# Changing a minibinder against ketosteroid isomerase

The target is bacterial ketosteroid isomerase: MARTAAELAFERHVAAIHSGNREAFLSNFAEDAIVEDPVGPSPLDPSGQGHHGRTAIAAFWDKVIGPGAVRFEIDRAYACGNEIANVGTIYNELPDTVGEIAAHGVFVYRVNLEGKLVSLKAYWDYETTMSGG

The starting minibinder is: MKEKEEEKLKKEMEKVFLKIVKEFLKEKGKENYKVEMRFFENEYGDIYAAIFFFKNEFFNKALYVGNLKDFIKNKEKSIKEFKKQLERAFR

Co-folded model of the target and the binder:
Amino acid sequence: MARTAAELAFERHVAAIHSGNREAFLSNFAEDAIVEDPVGPSPLDPSGQGHHGRTAIAAFWDKVIGPGAVRFEIDRAYACGNEIANVGTIYNELPDTVGEIAAHGVFVYRVNLEGKLVSLKAYWDYETTMSGG
Amino acid sequence: MKEKEEEKLKKEMEKVFLKIVKEFLKEKGKENYKVEMRFFENEYGDIYAAIFFFKNEFFNKALYVGNLKDFIKNKEKSIKEFKKQLERAFR
């Protein structure tokens, strides 16, 4: 079965993060993309409105992704249309946290016709995750 | 010419790292993973690579291998750093 644009975009996203390549990471997003990670109000996004556009997404990288050691462990994925929903865990080890964070959840990516990410919604519970659960 | 030599070097790099991963997975009893090495290019023309692991036909995880220039410059260092990642990912 041929791989979908959403599957390819997710894989490019993972590769950029794992390489620490900030510009590759940003270039995978459309100019007006929105990142919600986690979805809803949290210390990472107090308003719960998401990180809108490459400038806000770059700020998110600089605080959370770039300083960390992010890795993905996906158990199952569902590619539907221009989206992919990944079920699994995103691990991150940040200088300011105790040990490795394990965000268990669902990570949904949507692409435009050019194959650029326009939406990233990461469904995980901030309080449970940050308290060691 | 440059593209032809570049493809040769990518194939060499792929051969080296896939052998390492396949032997590692065999030793760990995890031969149910399918693995692919993929190359990416940033806006500066730097070529870098990652190995993608698939389980039950789903993407599972990826490990950064390194960029092509660093592999050519110091193969042993690239291999050593990758092996540390590999051990860590399957602990």

All structures and outcomes here are computed predictions, and none has been confirmed by experiment.

## F40L+E43A+F59L

Does this variant have less predicted affinity than the starting design, our reference? Yes, far less.

In the reference, binder F59 sits on strand 3 against the target's hydrophobic F10, V14 and I74. Binder F40, on strand 1, rests on target R12 and A15, while binder loop residue E43 lies near the like-charged target E23. Two smaller leucines may give up more packing than removing that repulsion can repay, though the variant has no reliable pose to inspect.

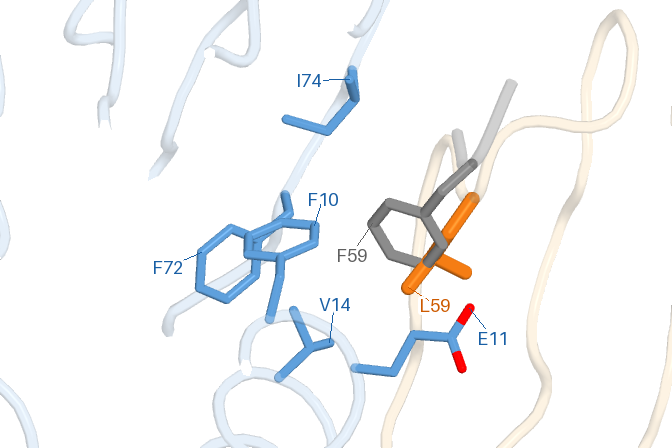
F59L near target F10, V14 and I74, with the old side chain gray, the new one orange and target residues blue. Only one of the repeated predictions is pictured each time, with dashes for its possible hydrogen bonds; some don't hold up in repeat predictions, and the text doesn't count them.

## F40Y+E43A

Does this pair improve, impair or maintain binding? It likely impairs it, so the reference stays.

Tyrosine keeps the binder's ring but adds a hydroxyl, which may fit poorly beside target R12 and A15. The binder's placement becomes uncertain, and E43A could also be responsible.

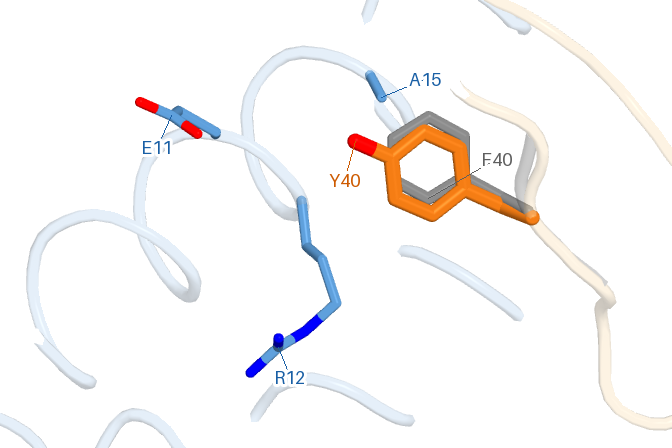
F40Y beside target E11, R12 and A15.

## F52H+K61Y+Y64N

After these changes, how well does the binder bind? Probably far less well.

In the reference, binder F52 on strand 2 leans on target E11. On strand 3, binder K61 forms a salt bridge with target E73, and binder Y64 covers target H18 and S19. Tyrosine cannot supply lysine's charge, which is one plausible cost among the three.

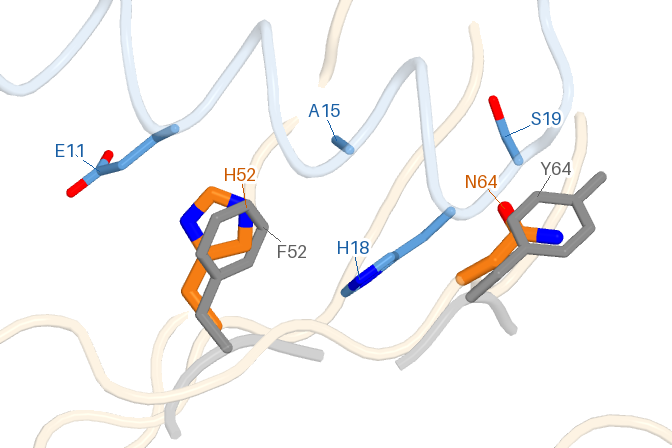
Y64N and F52H with target E11, A15, H18 and S19.

## F40V+F59L+K61R

Is this variant expected to retain less affinity than the reference? Yes, it retains less.

Arginine preserves the positive charge facing target E73, but both binder phenylalanines again become smaller aliphatic residues. Reduced packing is a reasonable guess, with no dependable structure to check it against.

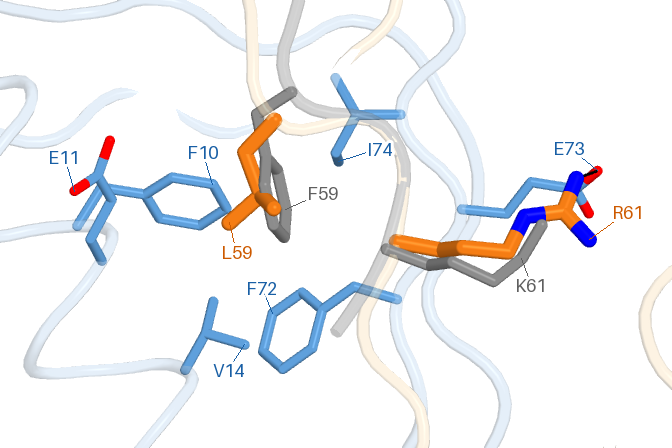
F59L and K61R near target F10, V14, E73 and I74.

## F59G

Is F59G likely to help binding, hurt it or leave it alone? It likely hurts a great deal.

This change isolates binder position 59. Glycine removes the whole side chain that covers target F10, V14 and I74, and it also makes a strand more flexible. Either effect could explain why no convincing complex emerges.

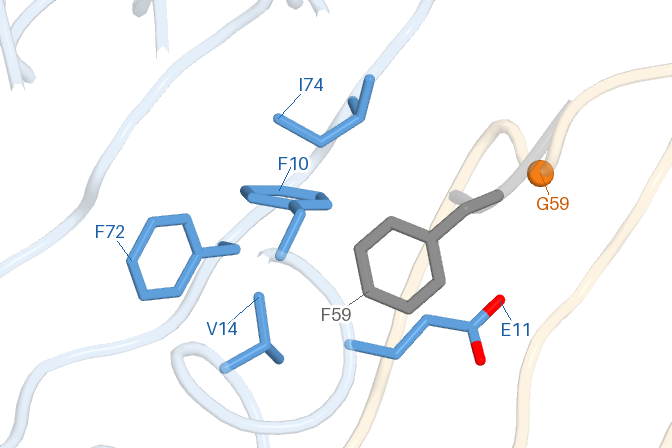
F59G opposite target F10, V14 and I74.

## F59G+N60S+Y64F

How well does the binder hold on with these three changes? Probably much less well than the reference.

Binder N60, on strand 3, hydrogen-bonds to the backbone of target I74 through both its backbone and its side chain. Serine may be too short for the second bond, while Y64F removes a hydroxyl. F59G is already very damaging alone, so the other two are hard to judge.

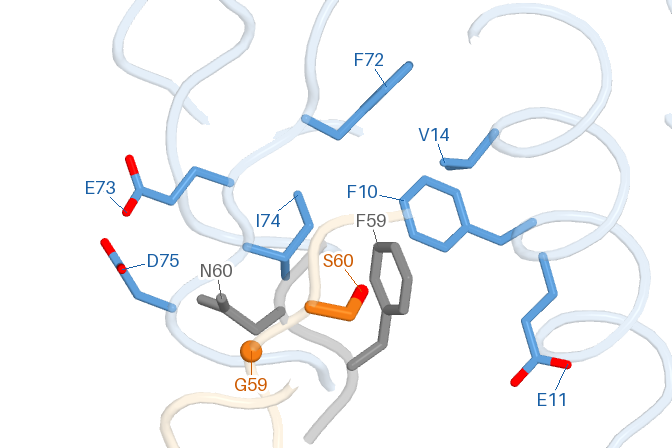
F59G and N60S near target F10, V14, E73 and I74.

## A50P+L63E

Does predicted affinity fall below that of the reference? Yes, it falls.

Binder A50 on strand 2 only grazes target A15, as binder L63 on strand 3 does target H18. Such light contacts explain little. Proline lacks a backbone hydrogen-bond donor and suits strands poorly, so the cost may lie in the binder's own fold.

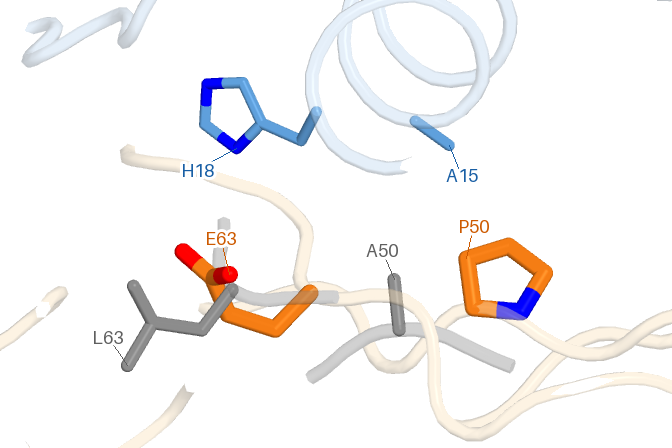
L63E and A50P with target A15 and H18.

## Y48L+F59V

Should we expect stronger, weaker or unchanged binding? Likely far weaker.

Binder Y48, on strand 2, lies against target A15 and S19 in the reference. Both changes remove a ring, and valine at binder position 59 may be too short to cover target F10, V14 and I74. That would fit F59G, and it leaves the role of Y48L open.

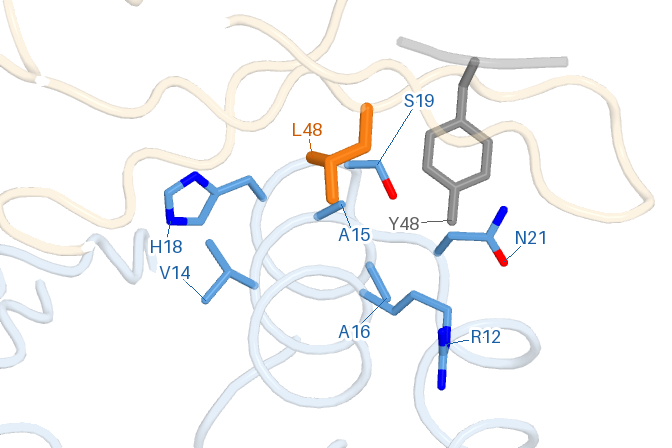
Y48L laid onto the reference pose, near target A15, H18 and S19.

## F52R+N60L

How does binding fare after this pair? It is probably far worse.

Arginine at binder position 52 could in principle pair with target E11, but no trustworthy pose supports that. Leucine at binder position 60 cannot make asparagine's side-chain hydrogen bond to target I74. Either change may contribute.

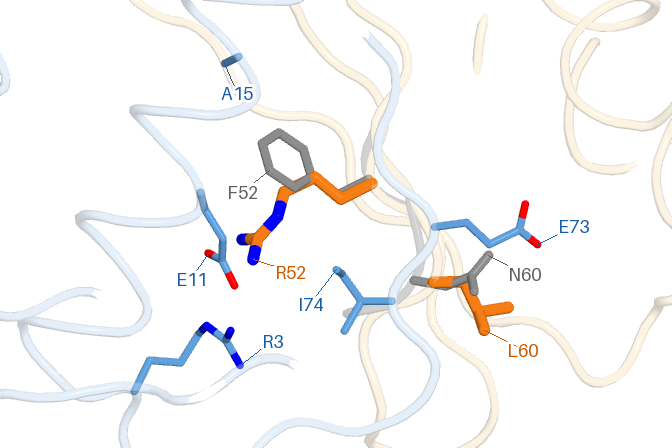
N60L and F52R laid onto the reference pose, near target E11, E73 and I74.

## F40K+F58S

Does this variant have less predicted affinity than the reference? Yes, much less.

Binder F58, on strand 3, rests against target R76 and A77 in the reference, and serine offers little of that surface. Lysine at binder position 40 would bring a positive charge near target R12, where a neutral ring sits now. Lost packing and repulsion are both plausible, but the modelled complex is too uncertain to show either.

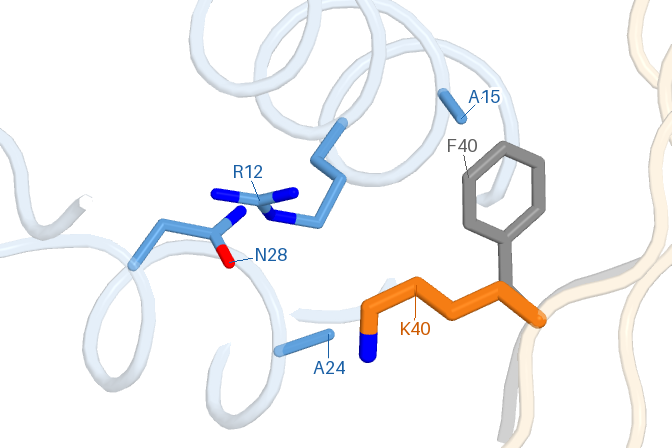
F40K laid onto the reference pose, near target R12, A15, A24 and N28.

## Y48E

Does Y48E improve, impair or maintain binding? It likely improves it, and this variant becomes the new reference.

Where the tyrosine rested on target A15 and S19, glutamate only brushes S19, and the binder shifts. Binder F40 trades target R12 for S19, and the backbone of binder E41 gains a hydrogen bond to target N21. Binder A62 swaps its hydrogen bond to target H18 for packing, while binder E43 escapes the like charge of target E23. The benefit seems to come from this repositioning more than from the glutamate's own contact.

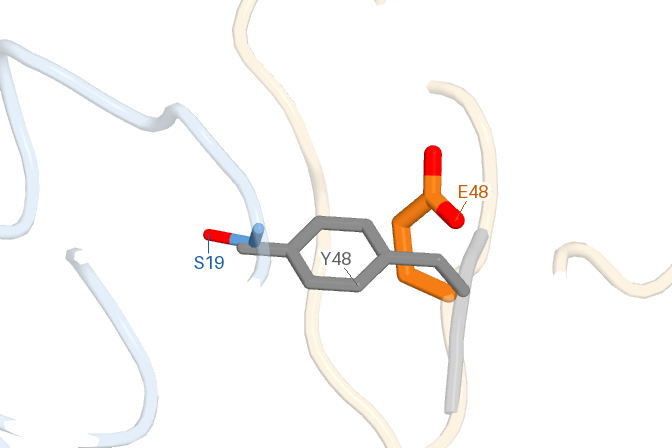
Y48E beside target S19, with the old binder laid onto the new pose.

## F54T+F59Y+N60P

With these changes on top of Y48E, how well does the binder bind? Probably far less well than the reference.

Binder F54, on strand 2, lies against target M1, R3 and E11 in the reference, a span that threonine is unlikely to cover. F59Y adds a hydroxyl at a hydrophobic patch, and proline at binder position 60 could disrupt the hydrogen bonds to target I74. No credible pose results, and the three effects cannot be separated.

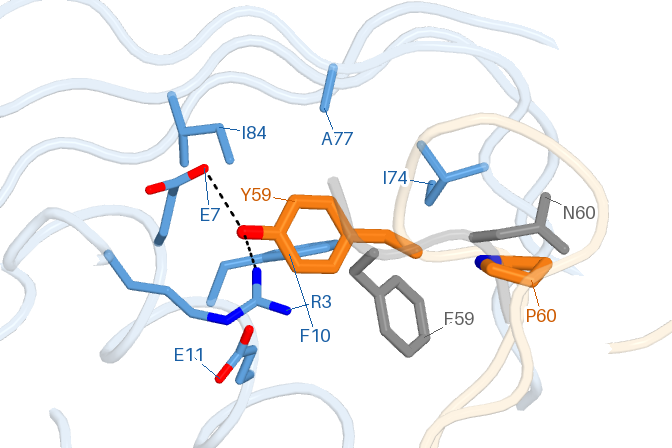
F59Y and N60P near target F10, E11, I74 and A77.

## E41A+E43I

Is this pair expected to retain less affinity than the reference? Yes, far less.

Binder E41, on strand 1, bonds to target N21 through its backbone, which alanine could also do. Binder E43 only skims target G20 and N21. These contacts do not explain so large a loss, although replacing two charged residues with nonpolar ones might alter how the strand and loop sit.

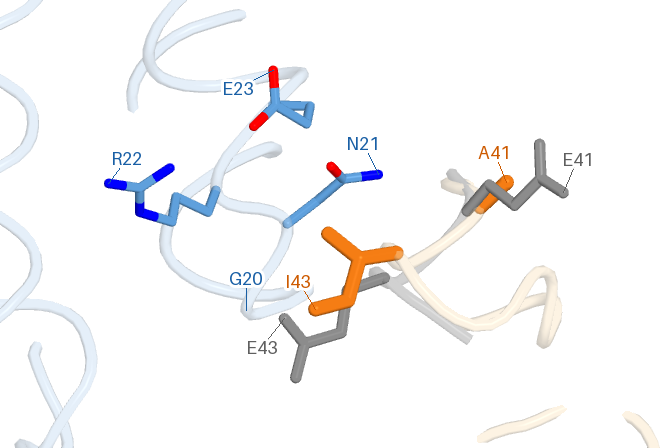
E43I and E41A laid onto the reference pose, near target G20, N21 and E23.

## K61N

Will K61N strengthen binding, weaken it or leave it as it is? It likely weakens it greatly.

This change isolates the binder lysine that forms a salt bridge with target E73. Asparagine is shorter and neutral, and with it the binder has no well-defined placement. The charge pair therefore appears to be an important anchor.

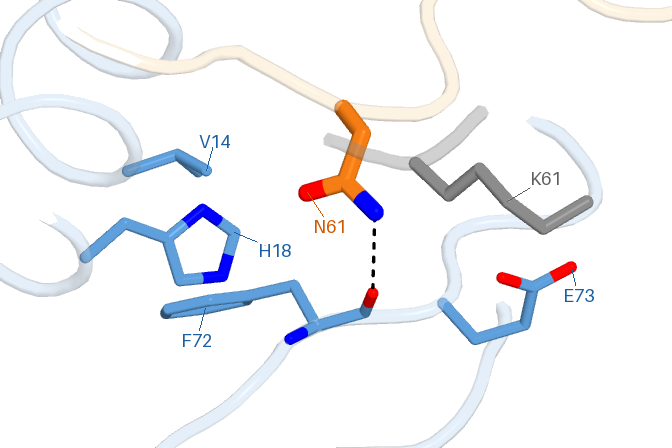
K61N with target V14, H18, F72 and E73.

## E57G+Y64M

After this pair, how well does the binder bind? Probably far better than before, so both changes join Y48E in the reference.

Binder loop residue E57 touched target M1 and made a backbone hydrogen bond to target R3, whereas glycine only grazes target E7. Binder Y64 had only a light contact with target H18 in the outgoing reference, and methionine now settles against it as binder A62 loses its own packing there.

A flexible methionine may fit the histidine better, and glycine may relax the loop. Neither change is tested alone, so the credit belongs to the pair.

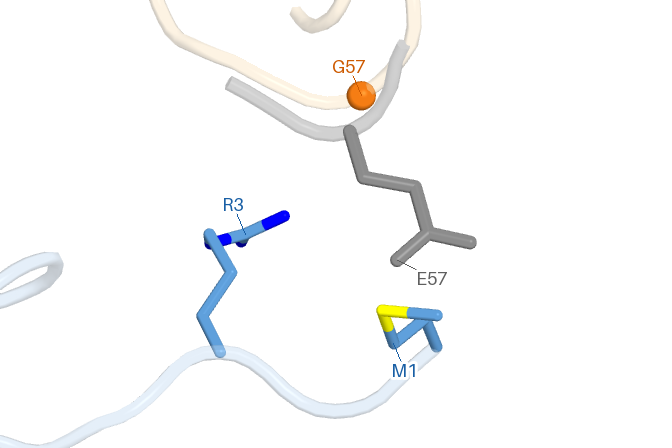
E57G near target M1 and R3.

## F40K+E41R

Does this variant hold less predicted affinity than the updated reference? Yes, it holds far less.

In the reference, binder F40 covers target A15 and S19, and the backbone of binder E41 bonds to target N21. Neither replacement keeps a consistent contact with the target. Losing the ring while making this stretch much more positive seems to detach it from the target surface.

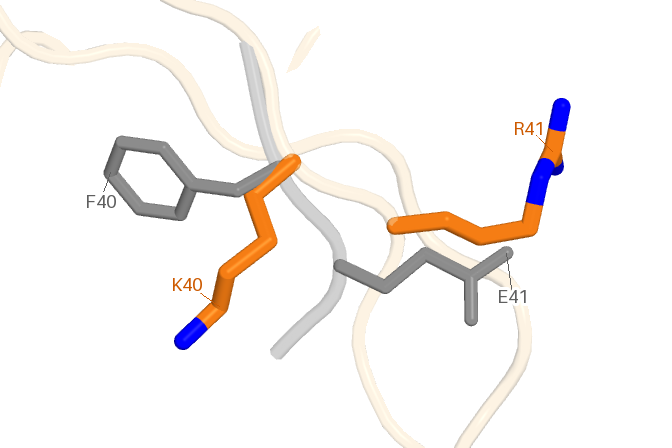
F40K and E41R with the old binder laid onto the new pose, and no target residue close enough to be drawn.

## F59E+K61N

Is binding improved, impaired or maintained here? It is likely impaired severely.

Glutamate at binder position 59 would place a charge against the hydrophobic target F10, V14 and I74, while K61N again removes the partner of target E73. The variant has no reliable pose, which is consistent with the earlier single changes at both positions.

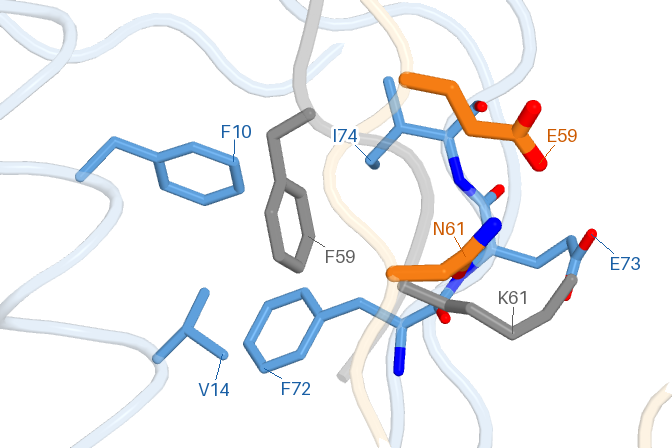
F59E and K61N laid onto the reference pose, near target F10, V14, E73 and I74.

## E43D+F52A+A89I

How well does the binder bind after these three changes? Probably far better than the reference, and all three are kept.

Binder E43 only skimmed target S19, G20 and N21, but aspartate forms a salt bridge with target K116. Binder F52 lay on target E11 and A15, and alanine retains the E11 contact. On helix 3, binder A89 had no lasting contact, whereas the larger isoleucine reaches target H18.

The pose also shifts. Binder R38 gains packing on target L8, binder F40 moves from target A15 to R12, and binder Y44 hydrogen-bonds to target E23. In exchange, binder E41 loses its bond to target N21, and binder F54 leaves target E11. Removing the bulky ring may allow a new seating that the other two changes stabilize, but no variant separates their contributions.

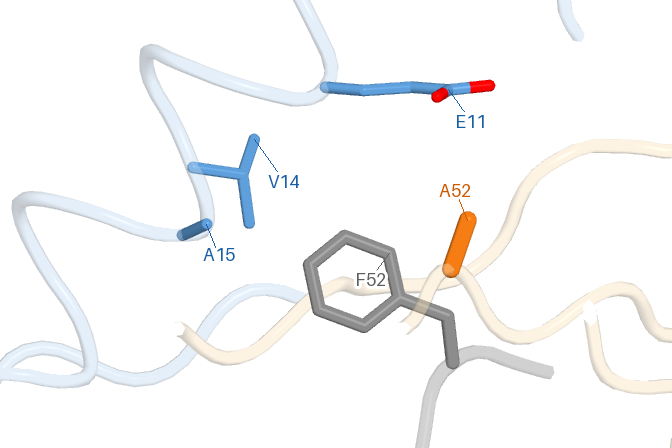
F52A beside target E11, V14 and A15.

## The resulting design

The best design overall is E43D+Y48E+F52A+E57G+Y64M+A89I. It is predicted to bind far better than the start, with a confidently modelled interface.

Its sequence is: MKEKEEEKLKKEMEKVFLKIVKEFLKEKGKENYKVEMRFFENDYGDIEAAIAFFKNGFFNKALMVGNLKDFIKNKEKSIKEFKKQLERIFR

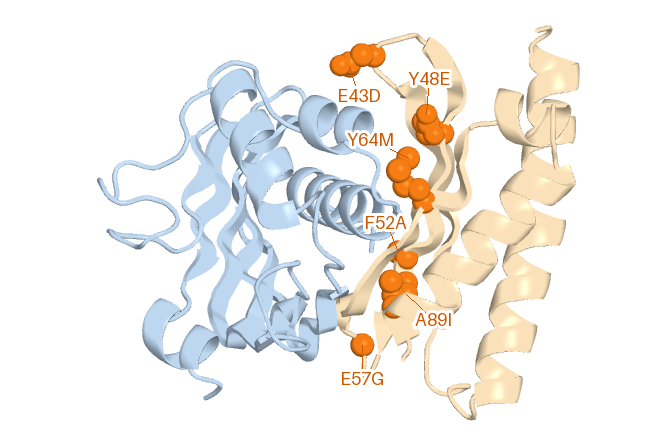
The whole final complex, with the target pale blue, the binder pale orange and side chains that differ from the start as orange spheres.

## What this target wants from a binder

The predictions favor a binder anchored by strand 3. That means phenylalanine at binder position 59 against target F10 and V14, and a positive lysine at 61 opposite target E73, both supported by single changes. Beside them, binder N60 hydrogen-bonds to the backbone of target I74 and binder F58 covers target R76 and A77. On strand 1, binder F40 rests on target R12 and binder R38 pairs with target E11.

The predictions also favor nonpolar side chains around target A15, H18 and S19. In the final pose, binder I89 meets target H18, while binder M64 spreads over target A15, A16, S19, N21 and A24. These come with a short acid at binder position 43 for target K116, a small residue at 52 and glycine at 57, though all five are supported only in combination. Glutamate at binder position 48 helps on its own, apparently by letting the binder reposition.

The changes to avoid are removing the ring at binder position 59 and removing the charge at 61. Every variant that replaces binder F40, F59 or N60, or puts proline in a strand, also has lower predicted affinity, although most carry other changes that may share the blame.